# Antibody substitutions against a Pseudomonas LysR-type protein

The target is an HTH lysR-type domain-containing protein from an unclassified Pseudomonas: MKTESIKAVSEEEIRLDTNIFSEIDLNLMVTFLVIYEELNVSRTADKLGVTQPAVSNALVRLRAHFNDVLFERTRGGVKPTPRAEVLCNELKPAMNSIQLVLNRDRFIAHQRSEEAT

The starting binder is an antibody Fv: VH: DVQLQESGPSLVKPSQTLSLTCSVTGDSIRFGLWSWIRKFPGNRLEYMGYVIYDEEKGYNPSLKSRISITRDTSKNQYYLDLNSVTTEDTATYYCANLLRGYWGQGTLVTVSA VL: DIVLTQSPATLSVTPGNSVSLSCRASQSVSNELHWYQQKSHESPRLLIKAASFRMSGIPSRFSGSGSGTDFTLSINSVETEDFGMYFCQQDYEFPYTFGGGTKLEIK

A model of the two together, with the target as the first chain:
């Protein structure tokens, strides 16, 4: 009796479409944002601790999901498309919120440190 | 429900081009990564390649310039062309979207004189 | 190309016993390792995505673990419907590759 009650309440409050999340690895959003920051596949690979071919493959999967090239080659790296600029502005706040949840103890410690200074 | 269905010849002669069609229902091929995979006698699987746009494609280097994958979004179909086939290309060919776990039923293509 | 080596090639088991299937990658694939089941005359079926995420509709007796280069598919209390071929597949780097497979058969 107790277990059934808890289960029902939990699912309604989340309101997630799990089908969307099953279609793409959310870690690709981190990869997208790092590519956007670095504008360079090699530096992105270094920052993420992965190979350059892995970053290129991640970009293929991002392109497939969003149906856009996202980053165009330039002489010294890449530049974002207008779609990638919009996507970055939409994803940053969401990923920052997730990051704060994942780092709760560090976030609390940082807040206390800033208040002391 | 999403369904993928391969169609094309079951017998192709050496040196000819193997051409297959994947018809997709229940989802749009405009989004996602749509692939061709083949399974050789002896259960070895090989990822052949994918198409995203008419201009954005990735092909397994083992197939070099013999492979072409294209799509027609108005028909919700994508295609495999494999040139200059040999008996080593005898396999069951699948169309698939690996990330979503969608596979066609597969079509056996035999390359024989 | 990233080589995926599966062992054993054949695994004979009495229904009700538990088994583990191994997949080893020639370089790290992070968690981008997926497990498929293929029964005779059927298409492959995705069991486990990203090393450990069981797909909807897959029985809970299947589980995946590992990261980097060493991955394991575990089947607790094997049932007769579980016999067939099992493949690992990586999509960390292109070209994507499959392991050579493990055949699970009745002892």
């Amino acid at each position: 009796m107790k277990t059934e009650s808890i289960k029902a309440v939990s699912e309604e409050e989340i309101r997630l479409d799990t089908n969307i999340f099953s279609e793409i690895d959310l870690n690709l959003m981190v990869t997208f944002l790092v590519i956007y920051e670095e504008l360079n596949v090699s530096r992105t690979a270094d920052k993420l601790g992965v190979t350059q071919p892995a970053v290129s493959n991640a970009l293929v999967r991002l392109r497939a999901h969003f149906n856009d090239v996202l980053f165009e080659r330039t002489r010294g790296g890449v530049k974002p498309t207008p779609r990638a600029e919009v996507l970055c502005n939409e994803l940053k706040p969401a990923m920052n919120s997730i990051q704060l949840v994942l780092n709760r103890d560090r976030f609390i410690a940082h807040q206390r440190s800033e208040e002391a200074t | 429900d999403v369904q993928l269905q391969e169609s094309g010849p079951s017998l192709v002669k050496p040196s000819q081009t193997l051409s297959l069609t994947c018809s997709v229902t229940g989802d749009s091929i405009r989004f996602g990564l749509w692939s061709w995979i083949r399974k050789f006698p002896g259960n070895r699987l090989e990822y052949m390649g994918y198409v995203i746009y008419d201009e954005e494609k990735g092909y397994n280097p083992s197939l070099k310039s013999r492979i072409s994958i294209t799509r027609d979004t108005s028909k919700n179909q994508y295609y495999l062309d494999l040139n200059s086939v040999t008996t080593e290309d005898t396999a069951t060919y699948y169309c698939a979207n690996l990330l979503r776990g969608y596979w066609g039923q597969g079509t056996l293509v035999t390359v024989s004189a | 190309d990233i080589v995926l080596t599966q062992s054993p090639a054949t695994l004979s088991v009495t229904p009700g016993n538990s088994v583990s299937l191994s997949c080893r990658a020639s370089q790290s694939v992070s968690n981008e390792l997926h497990w498929y089941q293929q029964k005779s005359h059927e298409s492959p079926r995705l069991l486990i995505k990203a090393a450990s995420f069981r797909m909807s509709g897959i029985p809970s007796r299947f589980s995946g673990s590992g990261s980097g280069t060493d991955f394991t598919l575990s089947i607790n209390s094997v049932e007769t419907e579980d016999f067939g071929m099992y493949f690992c597949q990586q999509d960390y780097e292109f070209p994507y590759t499959f392991g050579g497979g493990t055949k699970l058969e009745i002892k």

The site includes target residues Ser22, Glu23, Pro53, Ala54, Asn57, Val60, Arg61, Arg63, Ala64 and His65 in helices, and Asp25, Thr51 and Asn67 to Val69 in loops. Antibody residues are marked heavy or light and numbered sequentially along each chain; unmarked residues are the target's.

Every structure and binding effect here is computed, not measured. Each candidate is compared with the parent sequence, the best design so far.

## Heavy arginine 100 to lysine, light tyrosine 92 to glutamine, light phenylalanine 94 to glutamine

Heavy Arg100, in CDR-H3, forms a salt bridge with Glu23. In CDR-L3, light Tyr92 lies against Val50 and Ala54 and hydrogen-bonds to Asn57 through its backbone, while light Phe94 grazes Asn57. Do these substitutions help, hurt or change nothing?

They help predicted binding, and this becomes the parent sequence. Heavy Lys100 touches Glu23 without the salt bridge, light Gln92 keeps Ala54 and the backbone bond, and light Gln94 still grazes Asn57. The contacts do not explain the gain.

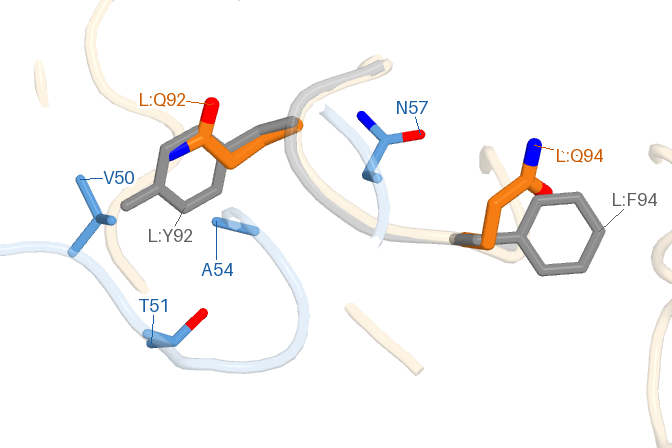
Light tyrosine 92 and phenylalanine 94 to glutamine near Ala54 and Asn57, with old side chains gray, new ones orange and target residues blue. In every panel, a dashed line is a polar contact in that particular model; the text counts only contacts that most of the models share.

## Heavy tyrosine 53 to valine, heavy leucine 99 to tyrosine, light aspartate 91 to tryptophan

Heavy Tyr53, in CDR-H2, rests on Asp68 and Val69, and heavy Leu99 on Arg61. Light Asp91 pairs with Arg61 and makes a backbone hydrogen bond to Asn57. Is this candidate a stronger binder?

No, it is predicted to be about equivalent, so the parent stays. Heavy Val53 adds Asn67, heavy Tyr99 adds Ala64, and heavy Asp54 reaches Val69. Light Trp91 keeps the backbone bond but loses the salt bridge, and contacts with Glu23 and Ala54 lapse elsewhere. Gains and losses may cancel.

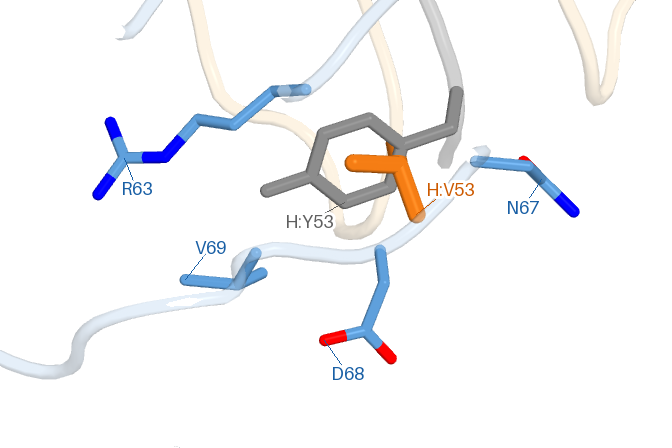
Heavy tyrosine 53 to valine beside Asn67, Asp68 and Val69.

## Heavy tyrosine 53 to threonine, heavy glutamate 56 to glycine, light glutamate 93 to tyrosine

Heavy Tyr53 covers Asp68 and Val69, and heavy Glu56 brushes Arg63. Light Glu93 hydrogen-bonds to Thr51 and lies against Pro53 and Ala54. How does this look for binding?

Poor: predicted binding deteriorates sharply. Heavy Thr53 only skims Asn67, heavy Gly56 makes no lasting contact, and light Tyr93 keeps the packing but loses the hydrogen bond. New contacts elsewhere, with Asn67 and Ser22, apparently cannot compensate.

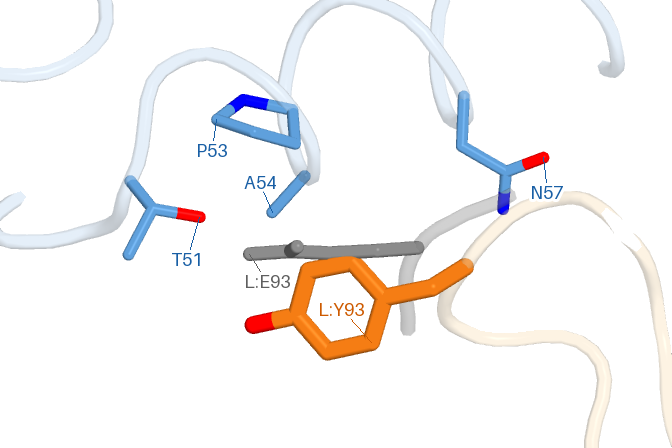
Light glutamate 93 to tyrosine near Thr51, Pro53 and Ala54.

## Heavy tyrosine 50 to glycine, light aspartate 91 to glutamate, light glutamine 92 to glutamate

Heavy Tyr50 covers Val60. Light Asp91 pairs with Arg61, light Gln92 touches Ala54, and both bond to Asn57 through the backbone. If we can afford only improvements, does this qualify?

It doesn't; computed binding falls steeply. The backbone bonds and the Ala54 contact survive, but heavy Gly50 leaves Val60 and light Glu91 misses the salt bridge. The earlier tryptophan candidate lost that bridge without a net penalty, so uncovering hydrophobic Val60 is the likelier cause.

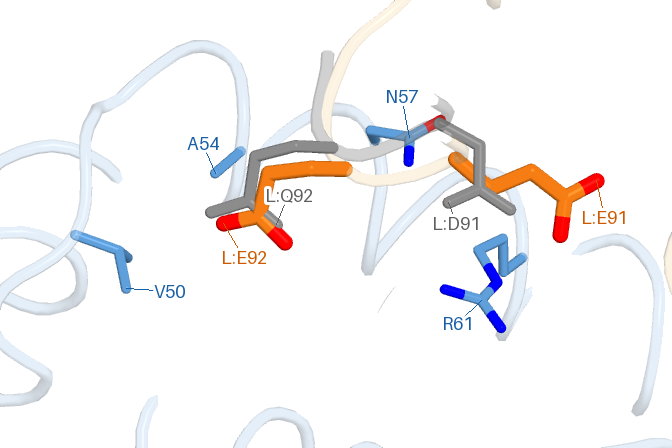
Light aspartate 91 and glutamine 92 to glutamate near Ala54, Asn57 and Arg61.

## Heavy glycine 32 to aspartate, heavy leucine 33 to alanine, heavy leucine 99 to glycine

In CDR-H1, heavy Gly32 shares a backbone-to-backbone hydrogen bond with Ala64, and heavy Leu33 grazes Val60 and Ala64. Heavy Leu99 leans on Arg61. Helpful, harmful or neutral?

Very harmful in the prediction, which finds no reliable placement for the antibody. Aspartate may crowd the close backbone approach, while shortening both leucines removes nonpolar bulk.

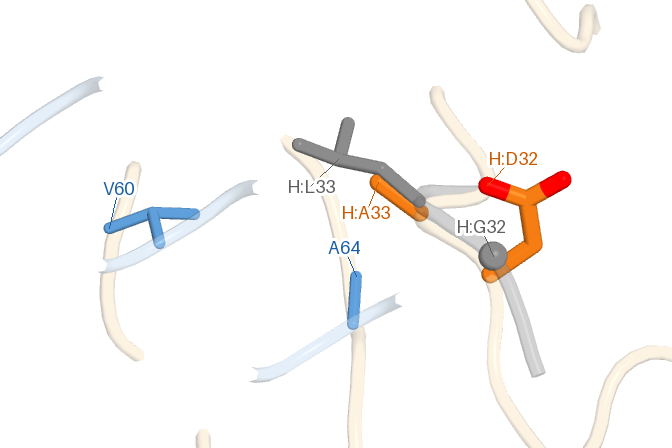
Heavy glycine 32 to aspartate and leucine 33 to alanine near Val60 and Ala64, overlaid on the parent's pose.

## Heavy glycine 32 to phenylalanine, light aspartate 91 to serine

Heavy Gly32 bonds to the Ala64 backbone, and light Asp91 engages Asn57 and Arg61. Does this candidate bind more strongly than the parent?

No, it is predicted to be far weaker, with an uncertain pose. Serine gives up the charge facing Arg61, and a ring may not fit where glycine meets the helix. Both glycine replacements are consistent with tight space, though neither comes alone.

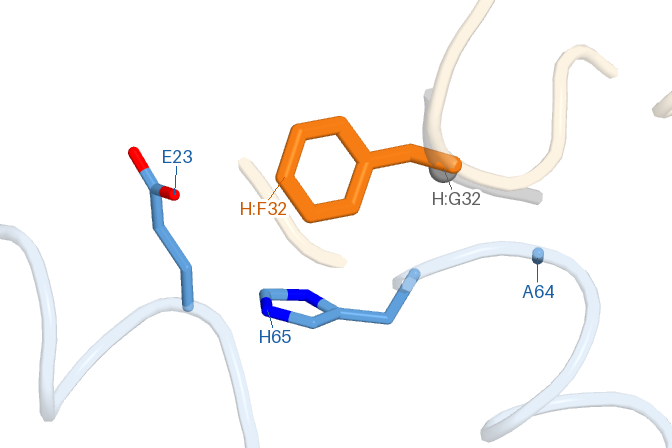
Heavy glycine 32 to phenylalanine near Ala64 and His65.

## Heavy glutamate 56 to glutamine, heavy leucine 99 to tryptophan, light glutamate 93 to asparagine

Heavy Glu56 brushes Arg63, heavy Leu99 touches Arg61, and light Glu93 bonds to Thr51. What is the outlook for binding?

Poor; modelled binding drops a long way, and no dependable pose emerges. Two negative charges disappear, one beside Arg63. Tryptophan may also be too large, although the candidate with tyrosine there held level.

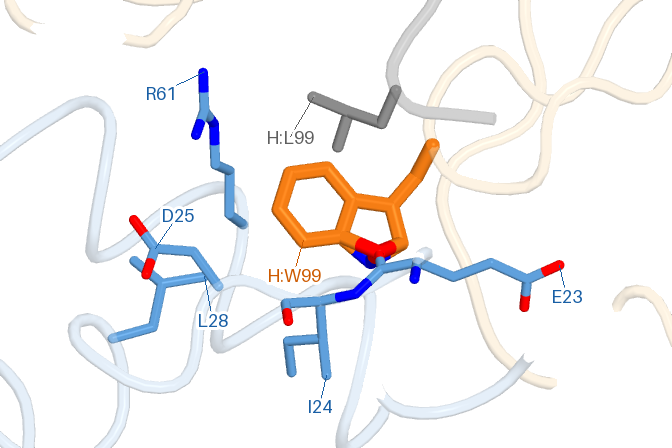
Heavy leucine 99 to tryptophan near Glu23, Asp25 and Arg61.

## Heavy arginine 30 to lysine, heavy leucine 33 to phenylalanine, light glutamate 93 to tyrosine

Heavy Arg30 skims Asn67, heavy Leu33 skims Val60 and Ala64, and light Glu93 meets Thr51, Pro53 and Ala54. Would this earn a place on a budget reserved for improvements?

It wouldn't; expected binding is much lower, and the arrangement is unresolved. Light Tyr93 lacked the Thr51 bond earlier and may again, while a rigid ring at heavy 33 could disturb its loop.

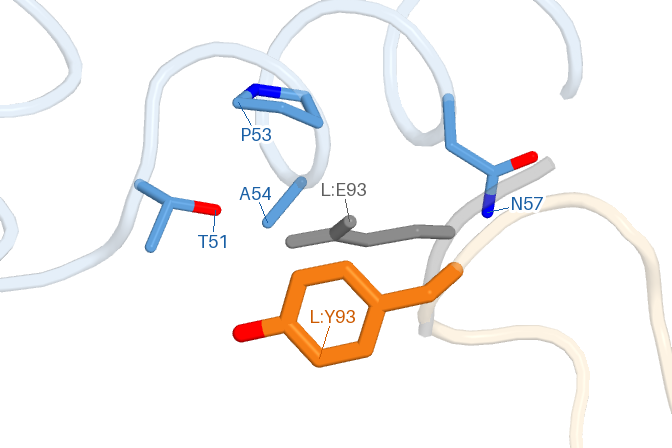
Light glutamate 93 to tyrosine beside Thr51, Pro53, Ala54 and Asn57.

## Heavy isoleucine 52 to valine, light aspartate 91 to threonine, light tyrosine 96 to asparagine

Heavy Ile52 sits against Arg63 and Ala64. Light Asp91 engages Asn57 and Arg61, and light Tyr96 both touches and hydrogen-bonds to Asn57. How would you rate these substitutions?

They hurt predicted binding badly, leaving no trustworthy pose. Losing a methyl group, a charge and a ring together plausibly loosens the fit along this helix.

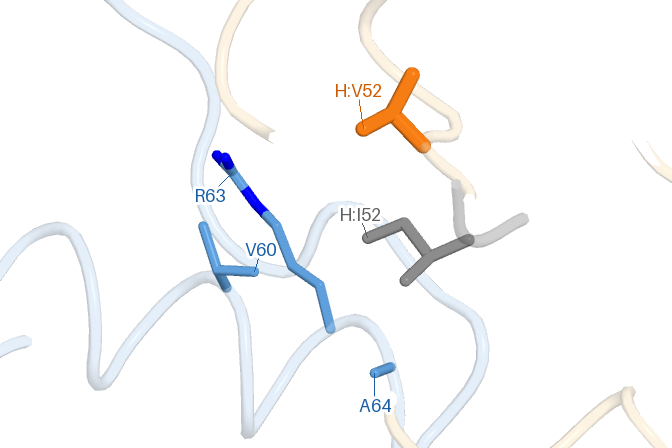
Heavy isoleucine 52 to valine near Arg63 and Ala64, overlaid on the parent's pose.

## Heavy arginine 30 to lysine, heavy phenylalanine 31 to methionine, light tyrosine 96 to histidine

Heavy Arg30 grazes Asn67, heavy Phe31 rests on it, and light Tyr96 presses on and bonds to Asn57. Is this a stronger binder?

No, it is computed to be weaker. Both Asn67 contacts persist. Light His96 keeps the hydrogen bond, and light Gln94 adds another to Asn57, but the ring's packing is gone. That suggests Asn57 needs covering as well as bonding.

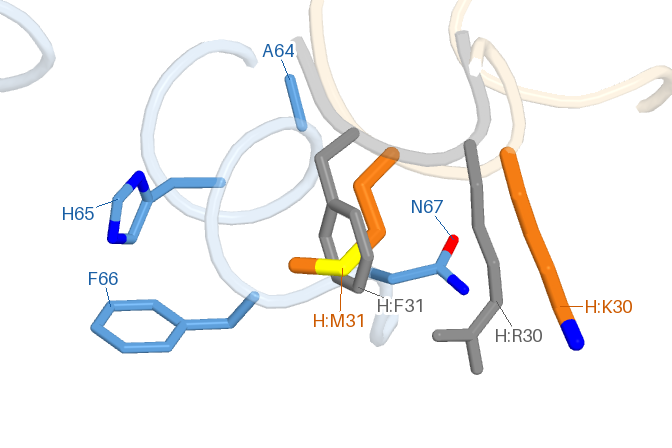
Heavy phenylalanine 31 to methionine and arginine 30 to lysine near Asn67.

## Heavy phenylalanine 31 to leucine, heavy tyrosine 50 to histidine, light glutamate 93 to aspartate

Heavy Phe31 lies on Asn67, heavy Tyr50 on Val60, and light Glu93 reaches Thr51. How do these look for binding?

Poor, with a large predicted loss and no settled pose. Histidine is a smaller, more polar cover for Val60, and aspartate may fall short of Thr51 despite keeping the charge.

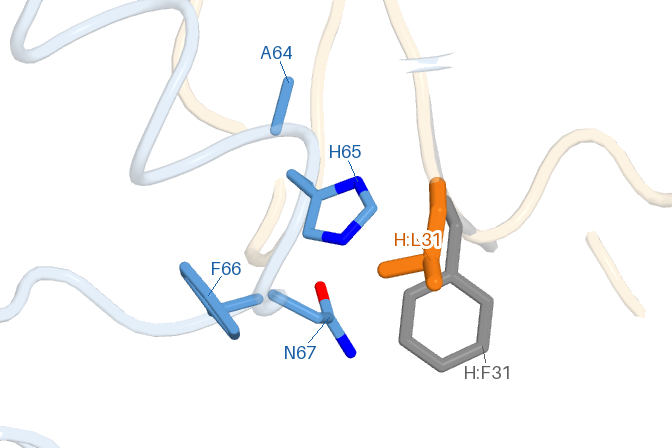
Heavy phenylalanine 31 to leucine near Asn67, overlaid on the parent's pose.

## Light glutamate 32 to tyrosine, light glutamate 93 to serine, light tyrosine 96 to asparagine

Light Glu32, in CDR-L1, pairs with Arg61 but sits near the like-charged Asp25. Light Glu93 bonds to Thr51, and light Tyr96 to Asn57. With funds only for better binders, do we take it?

We don't; predicted binding plunges, and the pose is unreliable. Any relief from repulsion by Asp25 is probably outweighed by removing a salt bridge and shortening two hydrogen-bonding side chains.

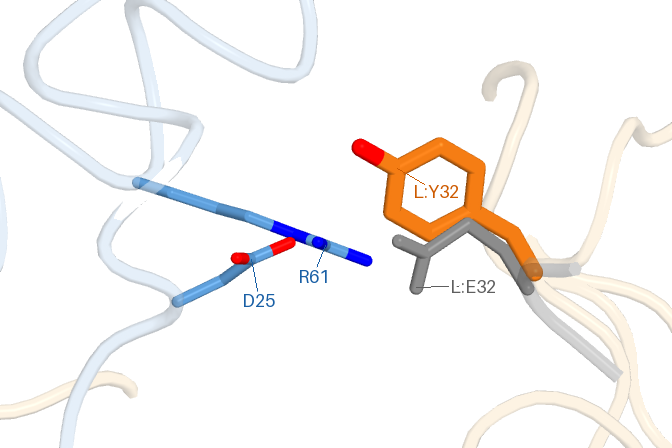
Light glutamate 32 to tyrosine near Asp25 and Arg61, overlaid on the parent's pose.

## Heavy tyrosine 53 to valine, heavy leucine 99 to methionine

Heavy Tyr53 contacts Asp68 and Val69, and heavy Leu99 contacts Arg61. Does this pair help, hurt or do neither?

It helps predicted binding and becomes the parent sequence. Heavy Val53 nestles against Arg63, Asn67 and Asp68, heavy Asp54 reaches Val69, and heavy Met99 stays on Arg61. Both valine candidates bring heavy Asp54 in, so a compact nonpolar residue may let the loop sit closer. Flexible methionine could also contribute.

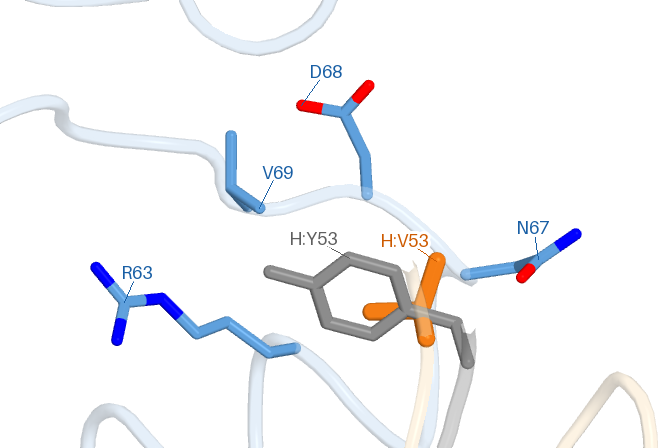
Heavy tyrosine 53 to valine beside Arg63, Asn67, Asp68 and Val69.

## Heavy isoleucine 29 to valine, heavy leucine 33 to methionine, light glutamine 92 to asparagine

Heavy Ile29 has no persistent target contact, and heavy Leu33 grazes Val60, Arg61 and Ala64. Light Gln92 touches Ala54 and bonds to Asn57 through its backbone. Is this stronger than the parent?

Yes, it is predicted to be stronger, and it becomes the parent sequence. Heavy Val29 stays off the target, heavy Met33 grazes the same residues, and light Asn92 keeps only the backbone bond. Light Phe53, in CDR-L2, now meets Ser22. A subtle reseating is possible, but the contacts give no clear explanation.

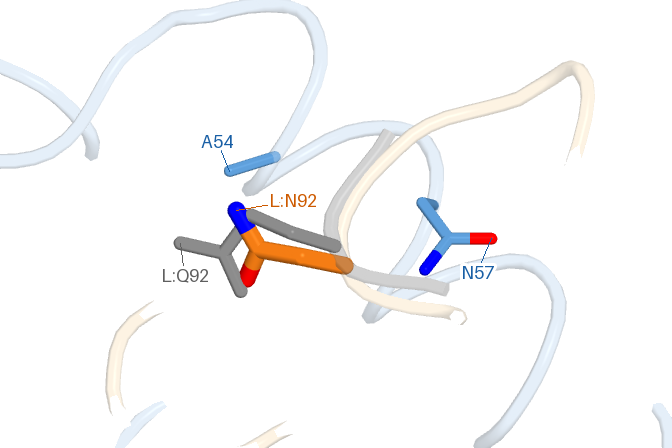
Light glutamine 92 to asparagine near Ala54 and Asn57.

## Heavy arginine 30 to serine, heavy phenylalanine 31 to isoleucine

Heavy Arg30 brushes Asn67, and heavy Phe31 rests against it. How does binding look?

Unremarkable: predicted binding is about unchanged, and the parent stays. Heavy Ser30 and Ile31 keep the same contacts, so this edge seems to need neither the charge nor the ring.

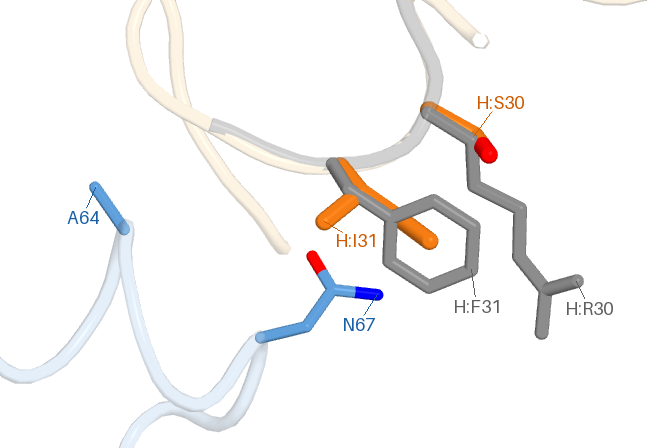
Heavy arginine 30 to serine and phenylalanine 31 to isoleucine near Ala64 and Asn67.

## What this target wants

The best design carries heavy Val29, Met33, Val53, Met99 and Lys100 with light Asn92 and Gln94. It has a confidently modelled interface and is predicted to bind far better than the start: VH: DVQLQESGPSLVKPSQTLSLTCSVTGDSVRFGMWSWIRKFPGNRLEYMGYVIVDEEKGYNPSLKSRISITRDTSKNQYYLDLNSVTTEDTATYYCANLMKGYWGQGTLVTVSA VL: DIVLTQSPATLSVTPGNSVSLSCRASQSVSNELHWYQQKSHESPRLLIKAASFRMSGIPSRFSGSGSGTDFTLSINSVETEDFGMYFCQQDNEQPYTFGGGTKLEIK

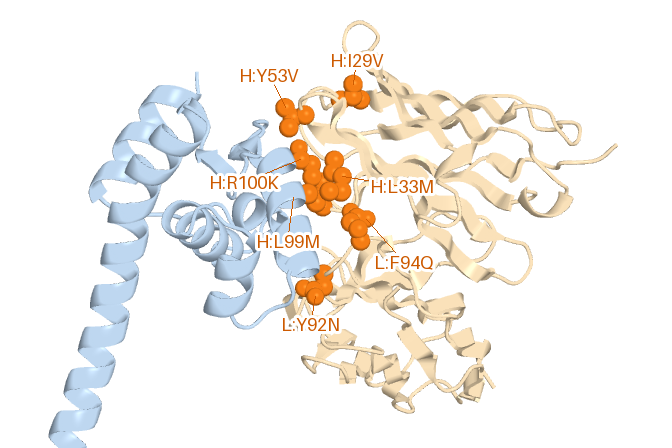
The final complex, with the target pale blue, the binder pale orange and side chains that differ from the start as orange spheres.

Because substitutions come in groups, each position's role is an inference. On the heavy chain, the predictions favor Gly32 against the Ala64 backbone, Tyr50 and Ile52 over Val60, compact Val53 by the Asn67 loop, and flexible methionines at 33 and 99. They favor acids facing the target's arginines: heavy Glu56 and light Glu32 form salt bridges with Arg63 and Arg61 in the final model.

On the light chain, they favor Glu93 reaching Thr51 and the Tyr96 ring on Asn57. Light 91 and 92 bond to Asn57 through their backbones, with aspartate and a neutral amide preferred, though the final model lacks light Asp91's salt bridge.

The predictions argue against adding a side chain at heavy 32, shrinking heavy Tyr50 or light Tyr96, or replacing heavy Glu56 or light Glu93, since every candidate that does so loses computed binding.